# Editing a helical minibinder against UvsY

The binder covered a mostly helical surface of UvsY from Kyanoviridae, where aromatic and aliphatic side chains lay among lysines, arginines and a cluster of acidic residues. The minibinder had 94 residues and met this surface mainly through its first two helices.

Target sequence: MWKEDCKIDQNDLDTENFKVTVIHEKYLNLWSQFKLMLSDAEVKKNRMYKHKFEYYSGKAPASVYQEKPFNYKVLKGDLNTYIWADDEFIRTKQKMDYLETCINYLENVLKQCSNRGFQIKNVIELRKYENY

Starting binder sequence: NSIRREIKRLVRRIVRLQQRIIKLLRRALNEPDDDEIEDEAMRIGMEFIRAFATFVDIFDEDDYEELIKKLERLIDELEDLVDMLRRLLRRANQ

Computed backbone of the complex, before any changes:
């Protein structure tokens, strides 16, 4: 008979509430930390863009050109072509894409966690109704 | 009751490991100016995301002894990732 399978033990209910609360909170915390890392990476990208704009337009300090020479005159309309092809800028974009991928993965996991929590709540509510 | 306390202990361990991994990963992505180190850090970070994503699936286990074993295996995976990130950061400082 299914009596034991349908019966909610108080200890089992406490364990299920622990699972739902802990799991959801930890994925939210992790998602939030990756969002902060992405925000920091975006600031770094904006600063990198300014530095590359200065470099390719010939406006960087002389010490920069001593370390990495660049003598070609780039027309103002062509600057983004050089900046977006810059290896260092490409790396910055790649790191942002990595963080966005991690965030998207965690958002899918959070959706699954919410669905599982919703399913457990519905089973508990249905069992209360059946025992009335 | 002792089983439920053990589960809570293992989950707290997992949370501490997750926090440590994020701290180490943040350092490995931001402190070294070395593309190979950063690429490896990103790979380790994805392995962490995949491992930690199984956390919710572990609680589908109805057998509490098997649940504990699955939590312990996740802890072992996370400890390995901590060790990998520490080694990576030591390489970055050499």

All structures were generated computationally, and the effects on binding were predicted from those interfaces, not measured. Each mutant was built from and compared with the template, meaning the best design at that point. Edits always refer to the binder.

## Helices 1 and 2 across the target face

M42K, in helix 2, made the modelled interaction weaker. The methionine had rested against target K95 and Y98. Lysine kept those contacts but brought a positive charge near target R91, and binder E38 lost its salt bridge to target K95. In this template, disturbing the local charge network may have outweighed new hydrogen bonds to target K95 and Y98.

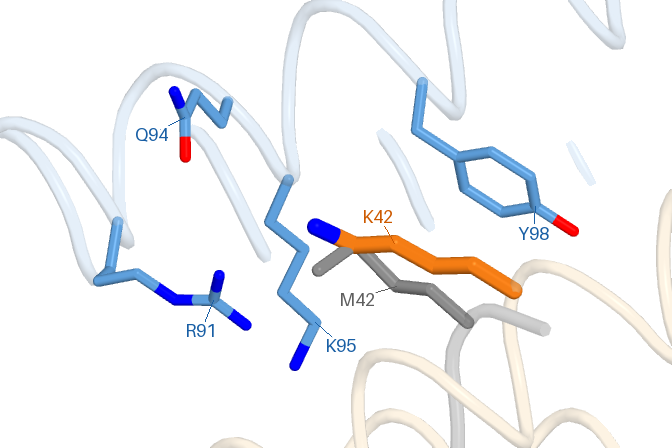
M42K near target R91, Q94, K95 and Y98, with the old side chain in gray, the new one in orange and target residues in blue. Each close-up shows one of several predicted models, with close polar atoms joined by dashes; a bond that most other predictions lack is treated as absent in the text.

With L29I+E38R+F59M, the modelled interaction became much weaker. The mutant could not be placed reliably on the target. Binder E38 had paired with target R91 and K95, so an arginine there plausibly met repulsion. Its effect could not be separated from changes to L29, which had grazed target Y98, and F59, which had lain against target K19 and I23.

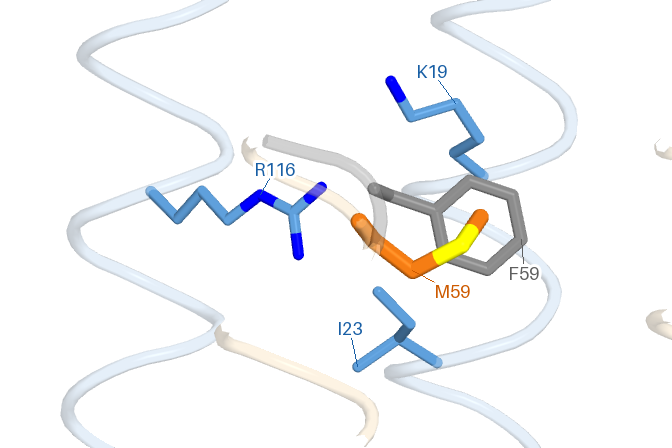
F59M beside target K19, I23 and R116.

Q18R+F48Y also weakened the predicted interaction sharply. On helix 1, arginine turned glancing contacts into hydrogen bonds with target N29 and the backbone of target K26. On helix 2, tyrosine met target L30 as phenylalanine had, while binder I22 lost contact with target Q33. The contacts did not explain so large a drop, though putting polar groups beside a leucine may have been costly.

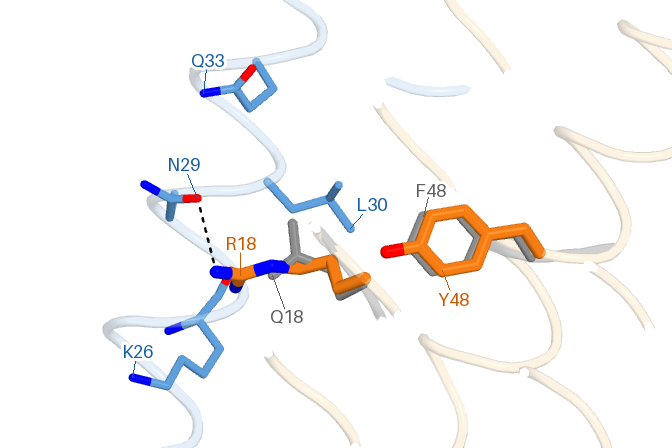
Q18R and F48Y with target K26, N29, L30 and Q33.

The mutant L25E+R50Q had a far weaker modelled interaction. Binder L25 had sat against target F34, and glutamate gave this up for a hydrogen bond to target Y98. Q50 engaged target Y105 more closely than the arginine had. Removing water from a carboxylate among aromatic rings is expensive, which made L25E a plausible but unconfirmed cause.

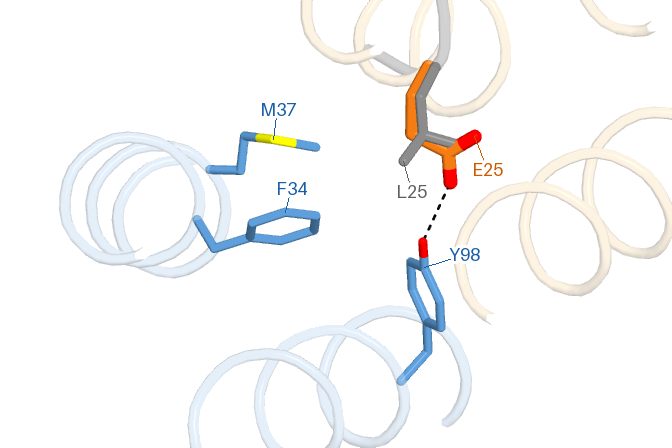
L25E among target F34, M37 and Y98.

## The two ends of the interface

R4E+Q18L+D35P left the modelled interaction much weaker, with no dependable bound arrangement. Binder R4 had formed a salt bridge with target D12, and D35 another with target R91, while Q18 had only brushed the surface around target L30. Charge reversal near the aspartate and proline's effect on the start of helix 2 were both possible contributors.

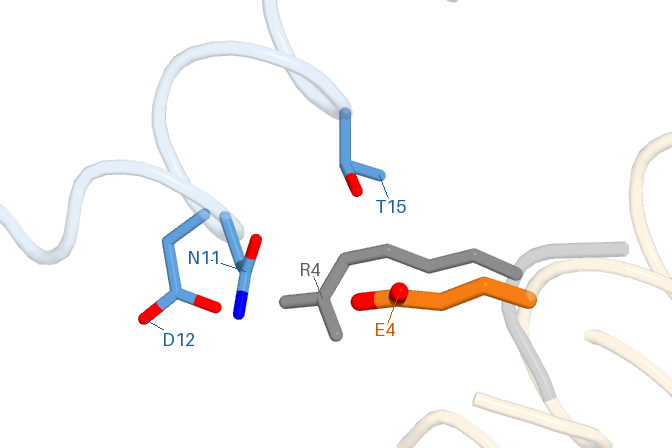
R4E, with the mutant laid onto the earlier design's pose, near target N11, D12 and T15.

N30M+D35N+F59L made the modelled interaction stronger, and this mutant replaced the starting design as the template. N30 had lacked a steady partner, whereas the longer methionine reached target D40. N35 held target R91 through a hydrogen bond in place of a salt bridge. L59 stayed against target K19 and I23 and added a backbone hydrogen bond to that lysine. Helix 1 also gained contacts with target F18 and V22. Broader coverage may have helped, but no edit could be credited alone.

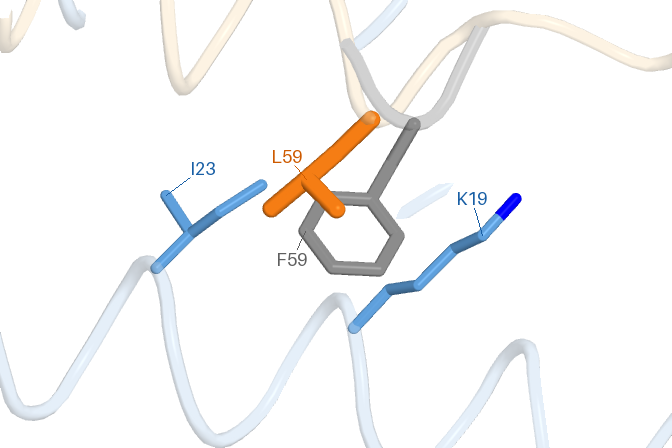
F59L next to target K19 and I23.

After L25M+M42F+V56F, the predicted interaction was far weaker, and the binder's position was uncertain. In the template, L25 had touched target F34, M42 had touched target K95 and Y98, and V56 had fitted against target I23 and V109. All the replacements were hydrophobic, so shape was the likelier problem: the added rings may have lacked room.

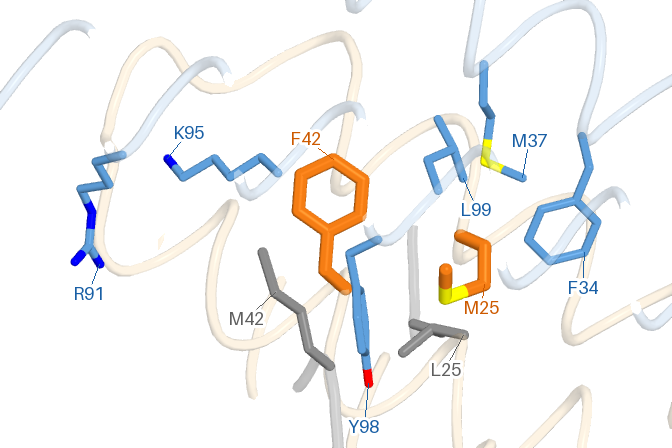
M42F and L25M with target F34, M37, R91, K95, Y98 and L99.

R4S left the modelled interaction essentially unchanged. Serine gave up the salt bridge to target D12 and the contact with target N11, but formed a hydrogen bond to target T15. Binder Y64 also bonded to the backbone of target D12. This peripheral salt bridge seemed replaceable by other polar contacts, and the template kept R4.

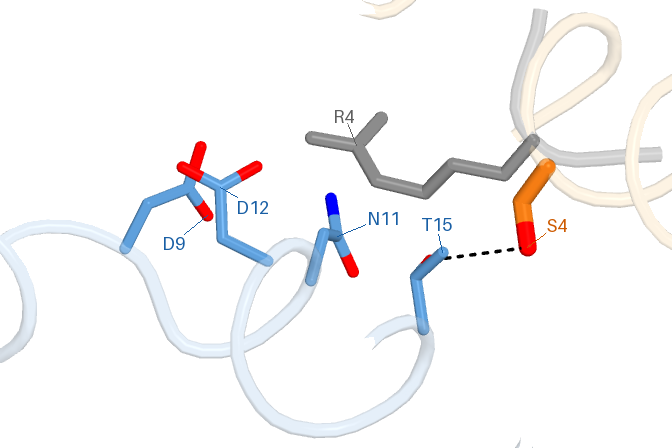
R4S near target D9, N11, D12 and T15.

M42K, applied to the current template, strengthened the modelled interaction and was carried forward. The lysine again lay near the like charge of target R91. It kept methionine's packing and backbone hydrogen bond with target Y98 but no longer touched target K95, and binder M30 gained a backbone hydrogen bond to target K44.

The same edit had weakened the starting design's predicted interaction. This time binder E38 retained its salt bridge to target K95, and M30 and N35 were present nearby. The lysine's value therefore appeared to depend on the surrounding sequence.

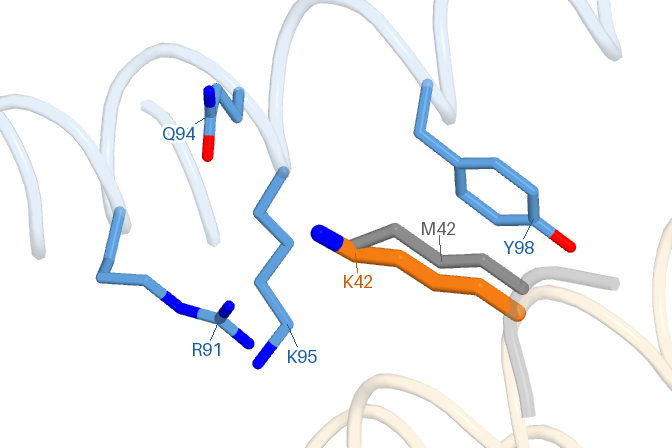
M42K beside target R91, Q94, K95 and Y98.

## The binder's loops and helix 3

The modelled interaction grew weaker with P32T+R50P+Y64K. Loop position 32 had no steady target contact either way, and position 50 still only skimmed target Y105. On helix 3, Y64 had touched target T15 and hydrogen-bonded to target E16, while lysine paired with target D12 instead. That trade may have been poor, or proline, which lacks a backbone amide hydrogen, may have strained helix 2.

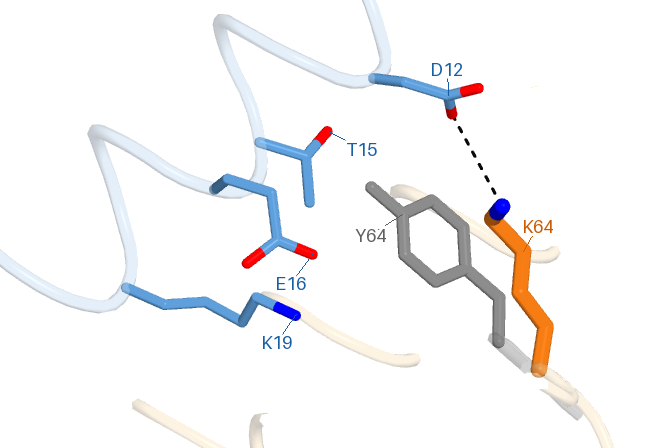
Y64K with target D12, T15, E16 and K19.

N1G made no appreciable difference to the predicted interaction and was not kept. The terminal asparagine had only grazed target N11, and glycine had no lasting contact, so there was probably little to lose.

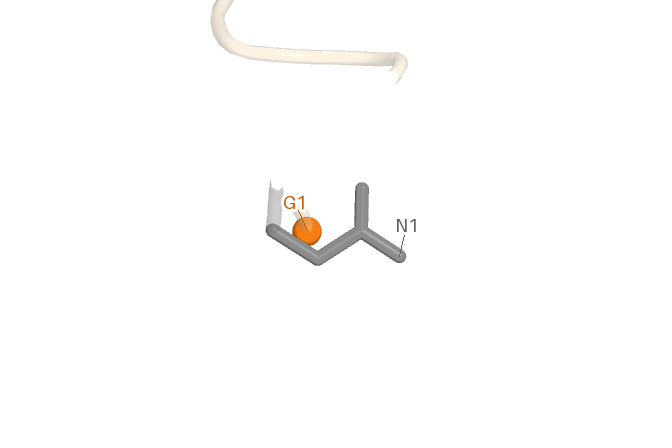
N1G, with no target residue close enough to be drawn.

## Around target Y98 and its neighbours

K42A weakened the modelled interaction greatly. Alanine scarcely reached target Y98, and the lysine's packing and backbone hydrogen bond there disappeared. Binder E38 also stopped packing against target K95, as did V56 against target I23. Methionine and lysine both offer a long, flexible chain to lay along an aromatic ring, and this single edit suggested that such reach mattered.

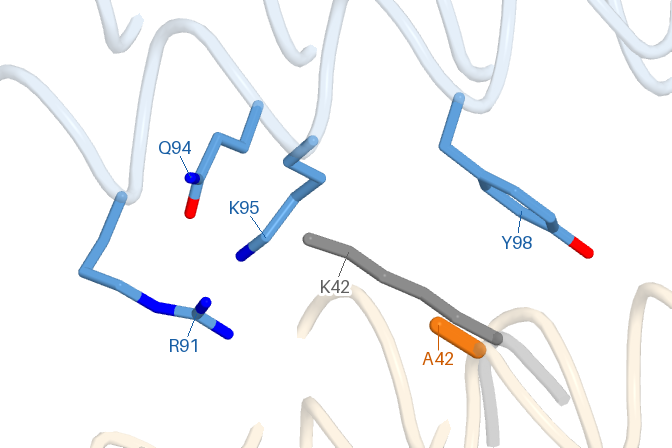
K42A near target R91, Q94, K95 and Y98.

L29E likewise produced a much weaker predicted interaction. Leucine had leaned on target Y98 and made a backbone hydrogen bond to target K95, whereas glutamate found no stable partner. Neighbouring binder M30 lost its contacts with target M37, D40 and K44. A charge at this hydrophobic position seemed to dislodge the end of helix 1.

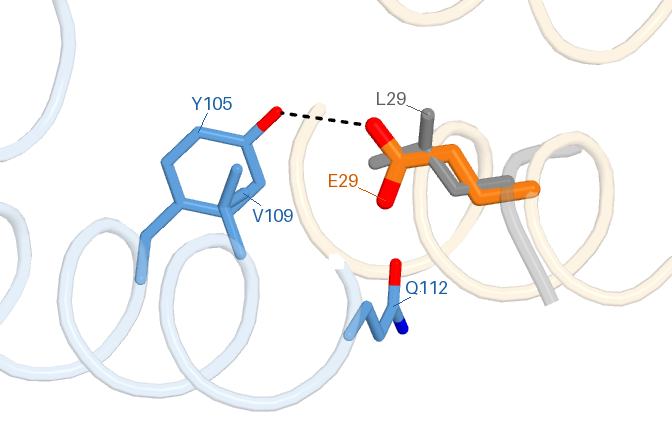
L29E, with the old binder laid onto the new pose, near target Y105, V109 and Q112.

For R4S+M46F+A53K, the modelled interaction stayed about level, and the template was retained. S4 again exchanged salt bridging for a hydrogen bond to target T15. F46 extended the methionine's contact with target Y98 to T101 and C102, and K53 reached target V109 as well as Y105. These helix 2 positions appeared to have room for larger side chains, although the extra contacts brought no net gain.

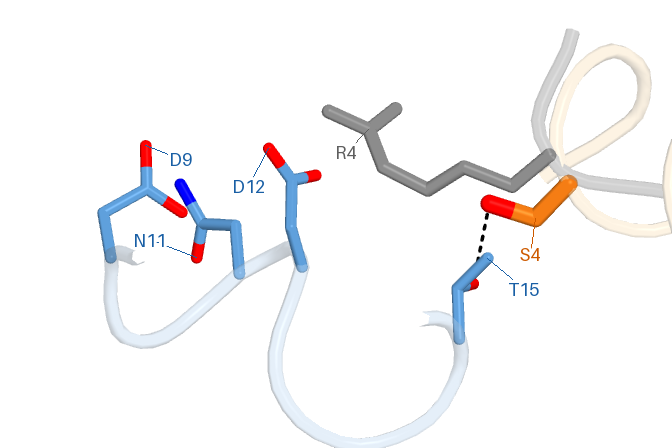
R4S beside target D9, N11, D12 and T15.

R26G+E61D+L67R made the modelled interaction far weaker, and no trustworthy complex emerged. Binder R26 had hydrogen-bonded to target Q33 and lain along target M37, while E61 and L67 had been only marginally in contact with target K19. Glycine removes the side chain and tends to loosen a helix, so it was the leading suspect, though it was never tried alone.

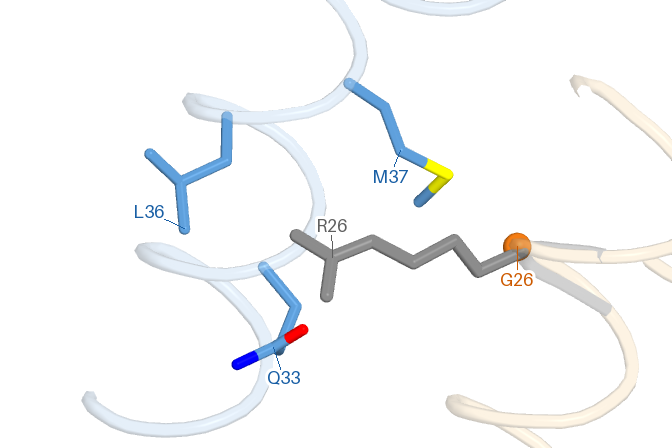
R26G, with the mutant laid onto the earlier design's pose, beside target Q33, L36 and M37.

With E38I, the predicted interaction was neither clearly stronger nor weaker, and E38 stayed. Isoleucine lost the salt bridges to target R91 and K95 but still packed against that lysine. Exposed salt bridges compete with water, so nonpolar contact with the lysine's hydrocarbon stem may have been worth about as much.

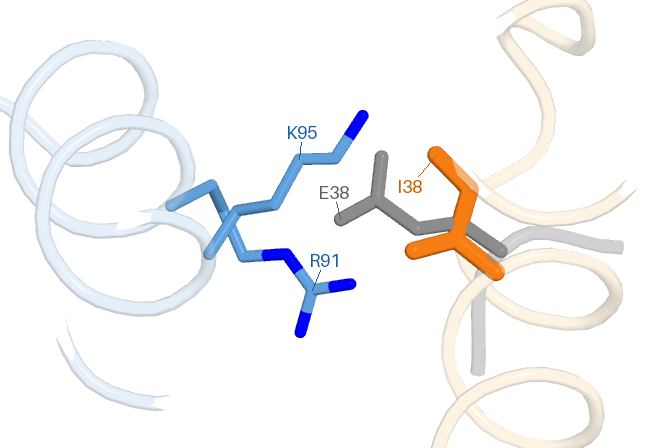
E38I next to target R91 and K95.

## Around target K26, L30 and R116

Q19D+D60Q gave a stronger modelled interaction and became the template. Q19 had hardly reached target K26, but aspartate formed a salt bridge with it, and binder V15 regained contact with the same lysine. Q60 remained against target R116, with a hydrogen bond replacing the salt bridge. The edits moved a negative charge from helix 2 to helix 1 without changing the net charge. The new ion pair was a plausible source of the gain, although neither edit was isolated.

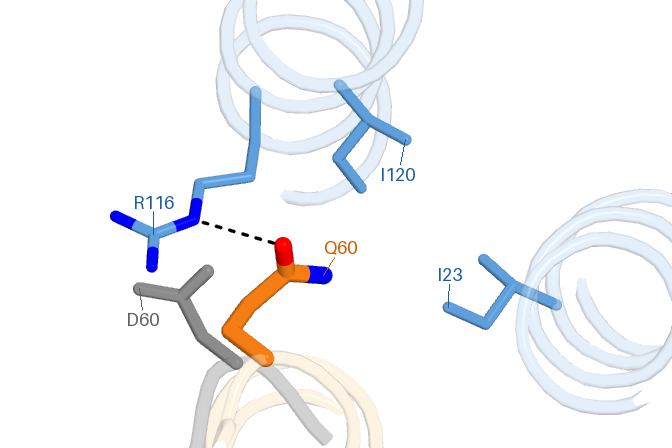
D60Q with target I23, R116 and I120.

Under F48R, the modelled interaction became much weaker. Arginine still touched target L30, but binder L25 lost target F34, and binder F52 lost target K26 and V109. New contacts with target I23 and Y27 did not compensate. A charged group in the hydrophobic centre probably disrupted the packing of both binder helices.

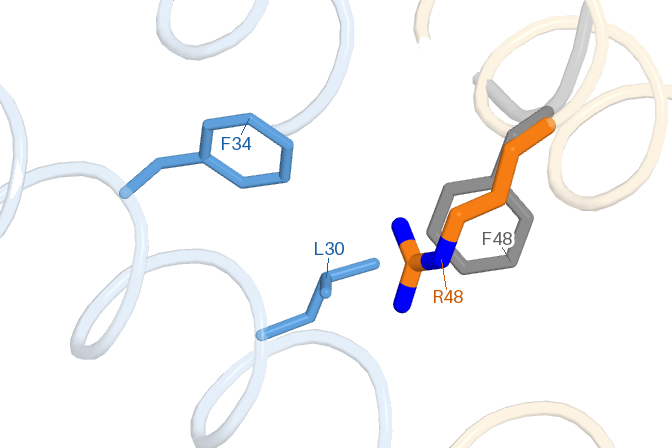
F48R beside target L30 and F34.

V15Q left the predicted interaction about where it had been and was not adopted. Glutamine preserved valine's contact with target K26, added a backbone hydrogen bond to it and reached target V22. The cost of ordering a longer, polar side chain may have offset those additions.

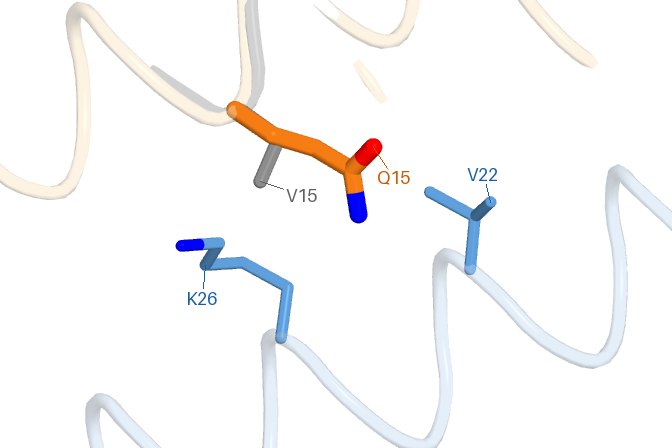
V15Q near target V22 and K26.

## The whole interface

The best design overall was the template carrying Q19D+N30M+D35N+M42K+F59L+D60Q. Its modelled interaction was far stronger than that of the starting binder.

Final binder sequence: NSIRREIKRLVRRIVRLQDRIIKLLRRALMEPDDNEIEDEAKRIGMEFIRAFATFVDILQEDDYEELIKKLERLIDELEDLVDMLRRLLRRANQ

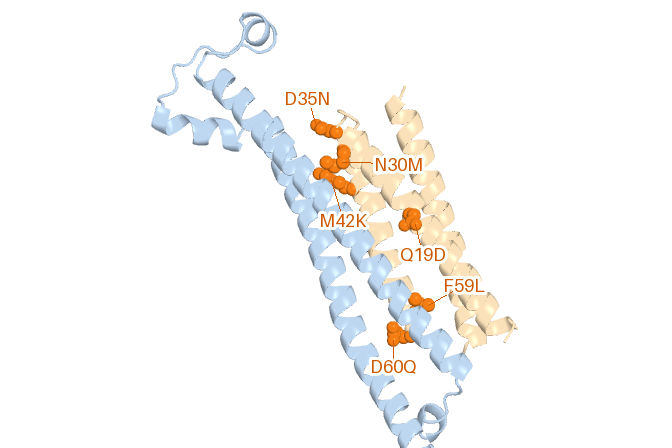
The final complex, with the target in pale blue, the binder in pale orange and side chains that differ from the start as orange spheres.

The predictions favored a hydrophobic centre shared by two binder helices. Binder I22, L25, F48, I49, F52 and V56 covered the target patch that included I23, Y27, L30, F34, L106 and V109, although I22, I49 and F52 were never edited. Target Y98 was best served by a nonpolar residue at binder position 29 and a long, flexible one at 42, with lysine preferred to methionine only once N30M+D35N+F59L was present. Binder M30 and L59 extended the nonpolar coverage toward either end.

Around this centre, the favored design placed an acid at binder position 19 against target K26, an arginine at 26 along target Q33 and M37, and neutral amides at 35 and 60 against target R91 and R116. Binder positions 4 and 38 could give up their salt bridges at little predicted cost, and position 15 accepted a polar side chain.

The predictions argued most directly against glutamate at binder position 29, arginine at 48 and a very short side chain at 42. With less certainty, because the edits came in groups, they also disfavored an acid at 25, charge reversals at 4 and 38, aromatic rings at 42 and 56, and proline or glycine within the helices facing the target.